# A nanobody against a YaaL family protein

The surface this nanobody covers is largely helical, with a short loop between helical stretches. It offers aromatic and aliphatic side chains bordered by acidic residues and glutamines. The target is a YaaL family protein from an uncultured Eubacterium species, and the sequence may be just one domain of it.

Target sequence: MSNFFFHPKSQTMAQLLVDAIDHTKLEIDTAYRNFEHALEPDLIDCYIYQLQSAQMRYQFLLNCAKKDANTHIKR

Starting nanobody: QVQLQESGGGLVQPGGSLRLSCAASGSISSFLVMGWYRQAPGKQRELVAAILSNGRILYADSVKGRFTISRDNAKNTVYLQMNSLKPEDTAVYYCTAFSLRGNERYWGQGTQVTVSS

Folding the sequences together gives this model.
């Protein structure tokens, strides 16, 4: 509400995409650390699956950001 | 793409030894992990041994002290030395590798290991 006065020129959707991308990158880094510190052999599959899922989400968000940037660039 | 080719399986008596090899070929980047899984009839596939890109090695408790995993980084080949084999080690052994950058897990076709009198 208080930021309402600043916003005819804000790129709010673009910032939401950037924030989501950054959050997903942190998820990947966390899953990678969990993988490297795994003590249980039985968890290797679970950690691989976790990495794959997060990386697919990351690629999806990057594609969304690309489409958004192309729309704004073509003004 | 990446292809994994296993070799070295066969029939052996209890107490015997086998050495499995798995060579990776194709568009190869560093793998985060290479390793061996096995699946016996009626059982779930289980990890046997894995070697991570940071050099860390993991073994299933059932094979510790008997099996040794190693890797030749120049050849992108992983080996499994299996000593003191038991009938319980009878399974199809699968080589696996995971590429983080490619976001892809690769599997070999499997090699049969049979430990029988």
């Amino acid at each position: 509400m208080s930021n309402f006065f600043f916003h005819p020129k804000s790129q709010t959707m673009a910032q939401l995409l950037v924030d989501a991308i950054d959050h997903t990158k942190l998820e990947i880094d966390t899953a990678y650390r969990n993988f490297e510190h795994a003590l249980e052999p039985d968890l290797i599959d679970c950690y691989i699956y976790q990495l794959q899922s997060a990386q697919m989400r990351y690629q999806f968000l990057l594609n969304c950001a690309k489409k958004d940037a192309n729309t704004h660039i073509k003004r | 793409q990446v292809q994994l080719q296993e070799s070295g399986g066969g029939l052996v008596q209890p107490g015997g030894s086998l050495r499995l090899s798995c060579a990776a070929s194709g568009s190869i980047s560093s793998f985060l992990v290479m390793g061996w899984y096995r699946q016996a009839p009626g059982k779930q596939r289980e990890l046997v041994a894995a070697i991570l890109s940071n050099g860390r090695i993991l073994y299933a408790d059932s094979v510790k002290g008997r099996f040794t995993i190693s890797r030749d980084n120049a050849k992108n080949t992983v080996y499994l030395q299996m000593n003191s084999l038991k009938p319980e080690d009878t399974a199809v052994y699968y080589c696996t590798a995971f590429s983080l950058r490619g976001n892809e897990r690769y599997w070999g076709q499997g090699t049969q290991v049979t430990v029988s009198s």

Numbering runs sequentially along each chain, without an antibody scheme. All structures and outcomes here are computed, and none has been confirmed by experiment.

At the start, the binder's CDR1 rests on target Y32 and F35, and CDR2 covers the stretch from F35 to I44. CDR3 lies against target Y32, I48, L51, Q52 and Q55, and its R105 joins framework Y37 in engaging target D45. Each step mutates the parent, meaning the best design so far, and mutations carry forward only when the variant replaces it.

## CDR2 and CDR3 across the helical face

Step 1 combines Y59F and F98T, and the variant is predicted to bind worse. The parent's F98 packs against target I48, L51 and Q52, while its Y59 only grazes target P41. The variant has no reliable pose. A small, polar threonine probably covers that largely hydrophobic patch poorly, though neither mutation is tested alone.

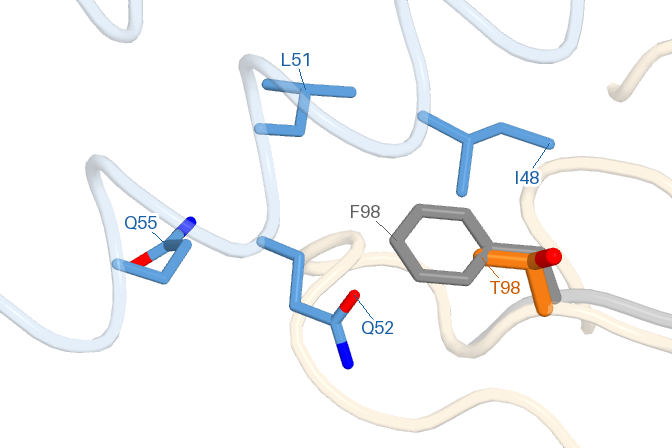
F98T is shown with the old side chain in gray, the new one in orange, and target I48, L51, Q52 and Q55 in blue. Throughout, dashed lines are the polar contacts of just the one model drawn; only those that persist from model to model count as bonds in the text.

Step 2 introduces R56Y, L58F and F98V, which together strongly underperform in silico. In the parent, R56 hydrogen-bonds to the backbone of target E36 and A38, and L58 rests on target I44. The variant cannot be placed confidently. Losing arginine's hydrogen-bond donors, crowding position 58 or shrinking F98 could each contribute.

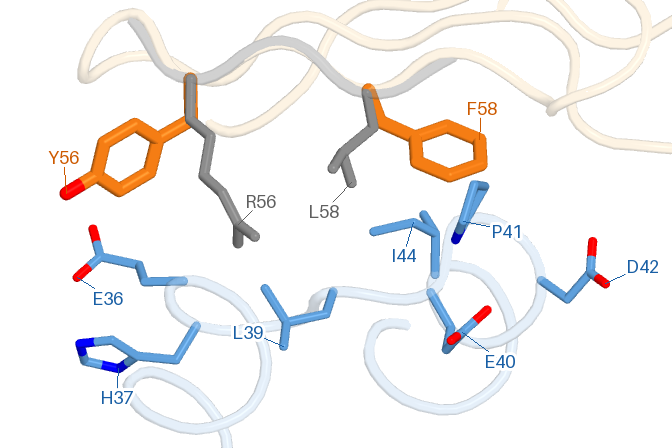
R56Y and L58F are overlaid on the parent's pose near target E36, H37, P41 and I44.

Step 3 pairs Y59F with L100Q, and the modelled interaction gets much weaker. The parent's L100 lies against target Y32 and L51, and its backbone hydrogen-bonds to Q55. No dependable pose emerges, but a polar amide seems a poor match for those ring and aliphatic surfaces. The accompanying Y59F prevents a firm attribution.

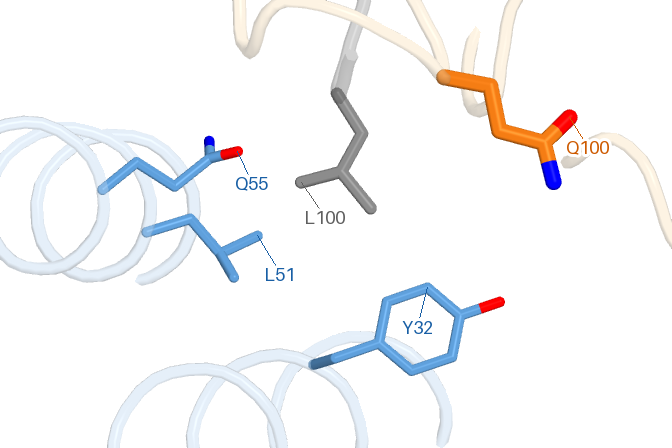
L100Q is overlaid on the parent's pose beside target Y32, L51 and Q55.

## CDR1 and CDR2 near target F35 and E36

Step 4 makes N54R, with essentially no change in predicted binding. The asparagine hardly reaches target E36, whereas the arginine packs against it and forms a salt bridge. An exposed charge pair may gain little over its interactions with water, which could explain the flat result. The parent keeps N54.

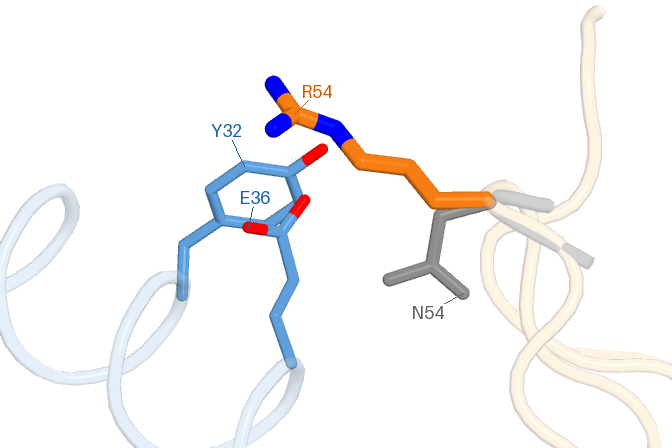
N54R is shown with target Y32 and E36.

In step 5, N54Y, R56F and L100R are computed to be highly unfavorable. The new contacts are uncertain. Phenylalanine cannot reproduce R56's side-chain hydrogen bonds to the target backbone, and arginine brings a charge where L100 meets target Y32 and L51. Either could matter, as could the ring replacing the lightly engaged N54.

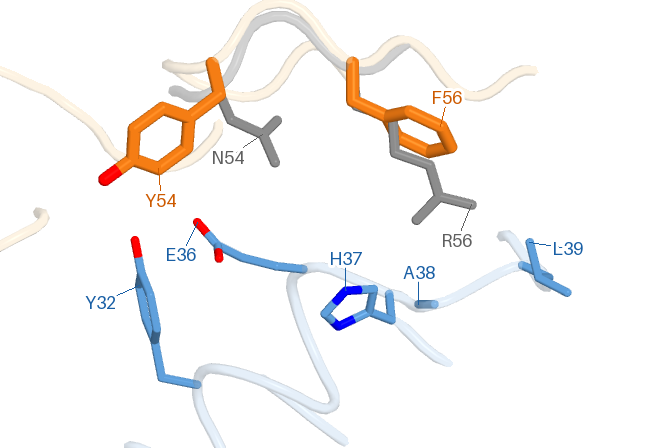
R56F and N54Y are overlaid on the parent's pose near target Y32, E36, H37 and A38.

Step 6 tests V33P, which is predicted to impair binding. The parent's valine packs on target F35, and the proline variant has no trustworthy pose. Proline removes a backbone NH and restricts the chain, so it may distort this end of CDR1.

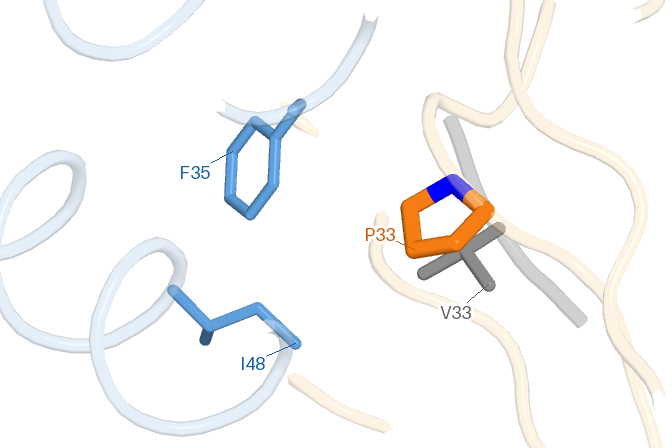
V33P is shown with target F35 and I48.

Step 7 brings L32F and R56V, and the pair underperforms in silico. The binder's L32 normally contacts target Y32 and F35. With the variant's placement uncertain, a poorly fitting ring cannot be distinguished from the loss of R56's hydrogen bonds.

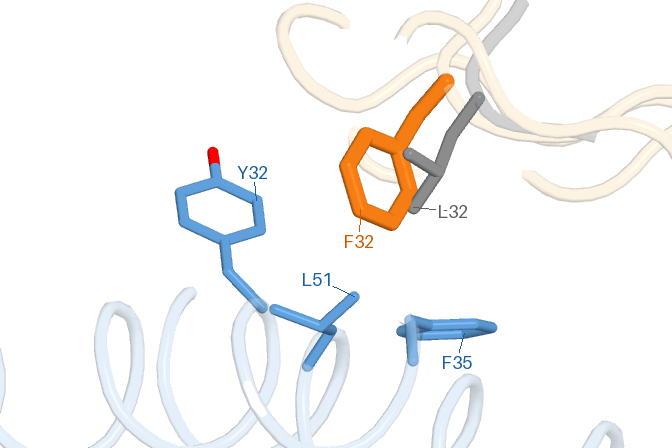
L32F is shown with target Y32, F35 and L51.

## CDR3 beside target Y32

Step 8 makes L100F, and the design is predicted to bind better. Phenylalanine keeps leucine's packing on target Y32 and L51 and the backbone hydrogen bond to Q55. It also reaches target I28 and packs against Q55. The larger ring appears to fill this mostly hydrophobic site more completely, and the variant becomes the parent.

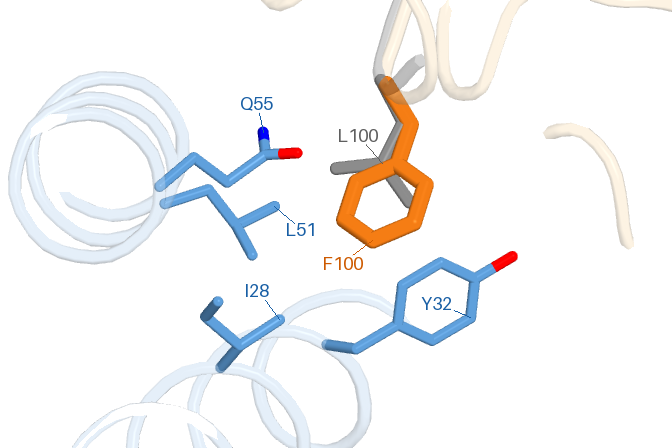
L100F is shown among target I28, Y32, L51 and Q55.

Step 9 applies N54L, F100Y and R105L, and predicted binding falls sharply. The parent's R105 forms a salt bridge with target D45 and lies against I48, and leucine cannot supply that charge. Tyrosine also adds a hydroxyl to the ring that contacts target I28. Without a credible pose, these possible costs cannot be separated from that of N54L.

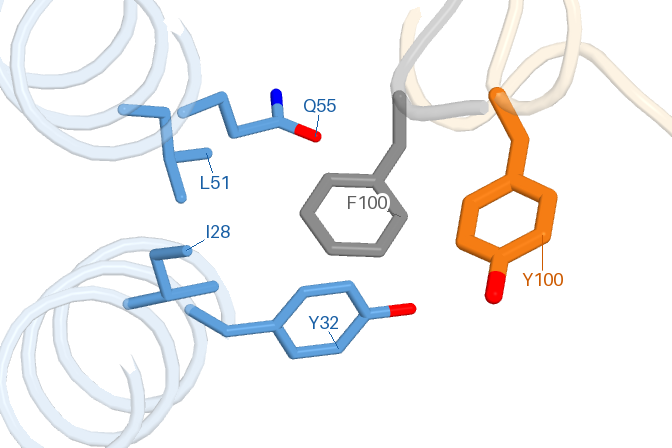
F100Y is overlaid on the parent's pose with target I28, Y32, L51 and Q55.

Step 10 combines V33F with the reversion F100L and is computed to be unfavorable. F33 extends beyond target F35 to I44 and I48, and the binder's N54 gains a hydrogen bond to the backbone of target E36. L100, however, loses the contact with target I28. In light of step 8, the reversion is a plausible cause, and the effect of F33 itself remains open.

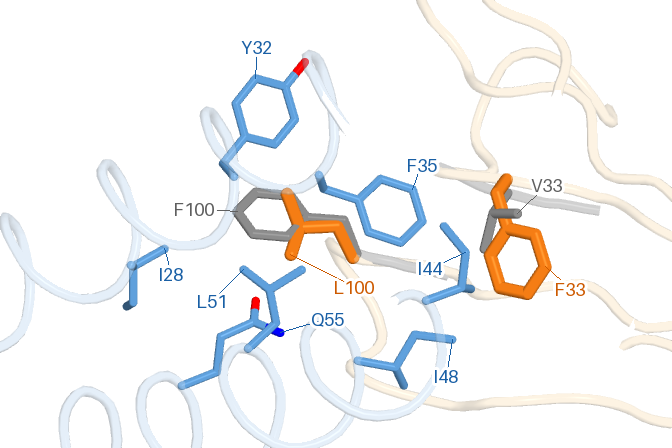
F100L and V33F are shown with target I28, Y32, F35, I44, I48 and L51.

## The target's loop and its glutamines

In step 11, L52I and L58I outperform the parent in silico. The binder's I52 packs on target F35 as leucine did. I58 retains target A38, P41 and I44 but gives up L39, while the backbone of the binder's N103 gains a hydrogen bond to target Q52. Branching closer to the backbone may steady CDR2, although the contacts offer no clear explanation and neither mutation is isolated. Both carry forward.

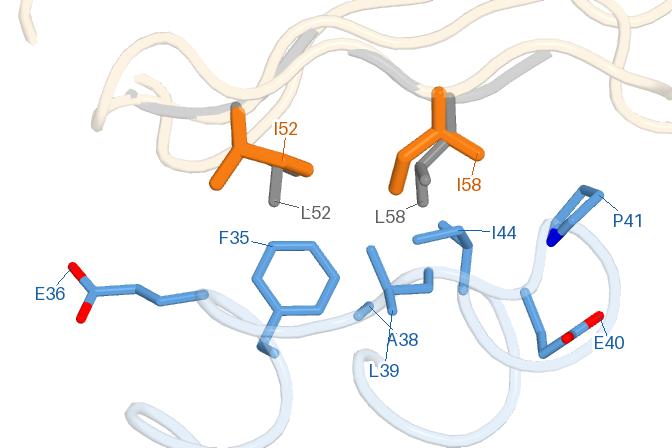
L58I and L52I are shown with target F35, A38, L39, P41 and I44.

Step 12 makes F98I, F100L and N103G, and the variant is predicted to bind much worse. Both rings that cover the target's helical face disappear, along with the N103 side chain that hydrogen-bonds to target Q55 and the backbone of Q52. No convincing pose remains. CDR3 probably loses packing and polar anchoring together.

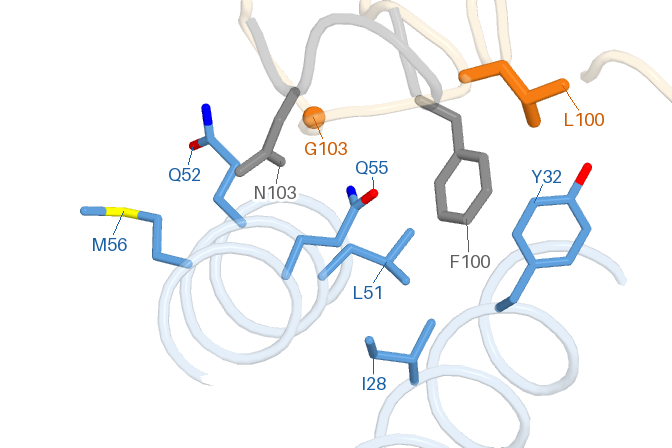
F100L and N103G are overlaid on the parent's pose near target I28, Y32, L51, Q52 and Q55.

Step 13 tests S53I alone, and the modelled interaction becomes far weaker. The serine only brushes target Y32, so lost contacts hardly explain the result, and the variant's pose is unresolved. A bulky, branched side chain may crowd this position or disturb the shape of CDR2.

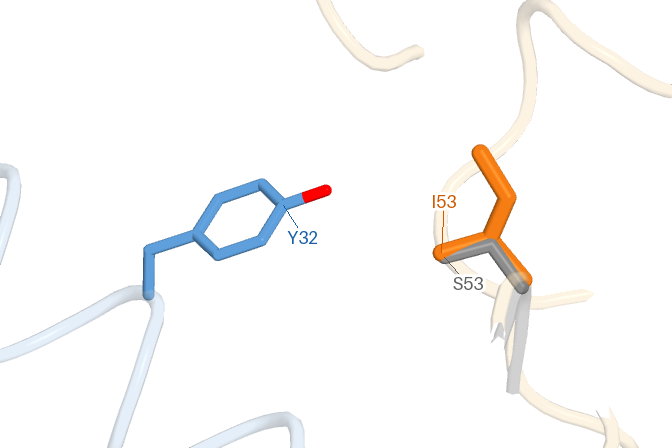
S53I is overlaid on the parent's pose beside target Y32.

Step 14 combines V33I, S53T and N103T, which are predicted to impair binding severely. The variant has no reliable placement. Threonine is shorter than N103 and may miss its hydrogen bonds to target Q52 and Q55. It also puts a branched residue at position 53 again, while isoleucine adds bulk next to target F35, so the cause is ambiguous.

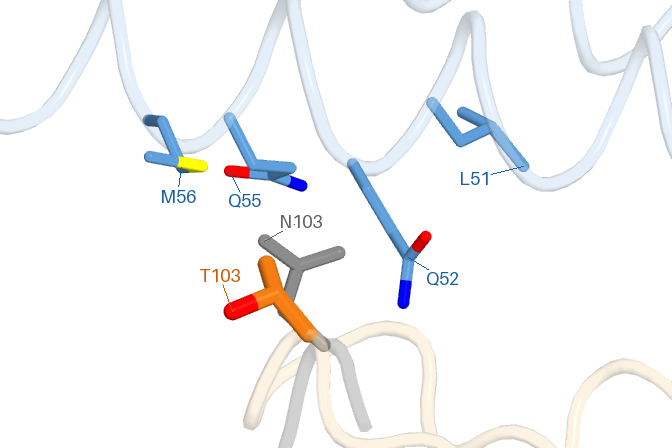
N103T is shown with target L51, Q52, Q55 and M56.

Step 15 makes R56K, which performs about the same in silico. In this parent, arginine hydrogen-bonds to the backbone of target E36 and packs on H37. Lysine instead bonds to the backbone of A38 and packs on that residue. Either long, positive side chain seems able to serve the backbone carbonyls here, and R56 stays.

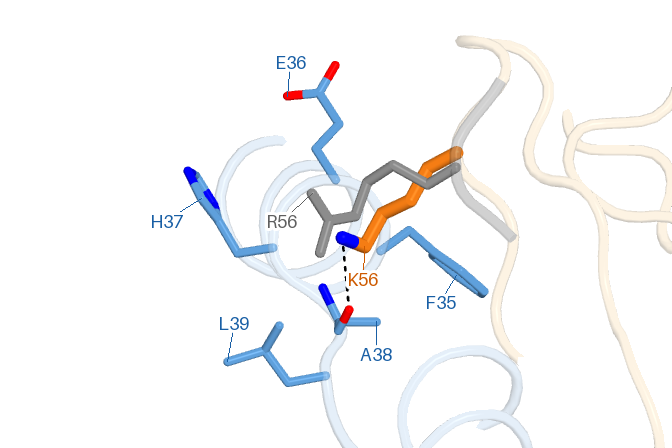
R56K is shown with target F35, E36, H37, A38 and L39.

In step 16, I52T, N103Y and E104R prove strongly unfavorable in the computation. Threonine offers target F35 less hydrophobic surface than isoleucine, and tyrosine is unlikely to reproduce N103's compact hydrogen bonding. The charge also reverses at E104, which only skims target Q52. With no dependable pose, each explanation is tentative.

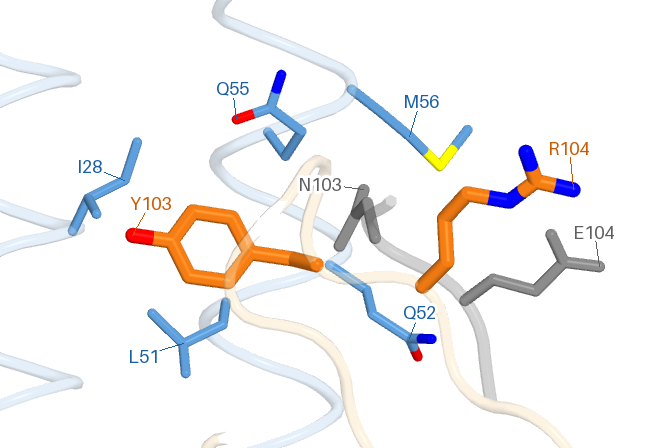
N103Y and E104R are shown with target L51, Q52, Q55 and M56.

## Around target F35 and P41

Step 17 introduces V33L, N54R and Y59W, which are predicted to improve binding. L33 packs on target F35 as valine did, and W59, like tyrosine, just grazes target P41. R54 hardly reaches target E36, giving up the packing and backbone hydrogen bond that N54 makes in this parent. Elsewhere, the binder's framework L47 gains contact with target I44. A subtle adjustment of fit is possible, but the contacts do not single out any mutation. All three are kept.

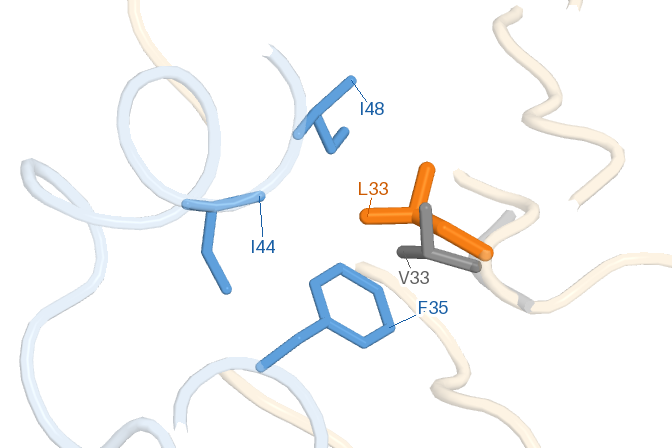
V33L is shown with target F35, I44 and I48.

## The interface as a whole

The best design is the step 17 variant, carrying V33L, L52I, N54R, L58I, Y59W and L100F. It is predicted to bind far better than the starting nanobody, with moderate confidence in the modelled interface.

Final nanobody: QVQLQESGGGLVQPGGSLRLSCAASGSISSFLLMGWYRQAPGKQRELVAAIISRGRIIWADSVKGRFTISRDNAKNTVYLQMNSLKPEDTAVYYCTAFSFRGNERYWGQGTQVTVSS

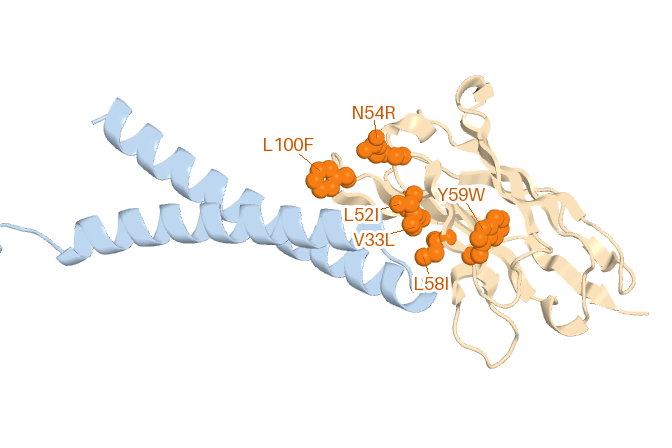
The final complex shows the target in pale blue, the binder in pale orange, and side chains that differ from the start as orange spheres.

The predictions favor a binder that covers the target's hydrophobic face with closely fitting side chains. The clearest preference is for phenylalanine at binder position 100, against target I28, Y32, L51 and Q55. Beside it, F98 covers target I48, L51 and Q52. Aliphatic residues suit the rest, with binder L32, L33 and I52 around target F35, and L47 and I58 on target I44.

At the margins, the favored designs keep polar partners. Binder N103 hydrogen-bonds to target Q52 and Q55, binder Y37 and R105 engage target D45, and arginine or lysine at binder position 56 meets the backbone around target E36 and A38. An added salt bridge from position 54 brings no predicted gain by itself.

The predictions argue most directly against proline at binder position 33 and isoleucine in place of S53. They also disfavor shrinking F98, placing polar side chains at position 100, replacing N103 and removing the positive charge at 56 or 105, although those warnings rest on combined mutations.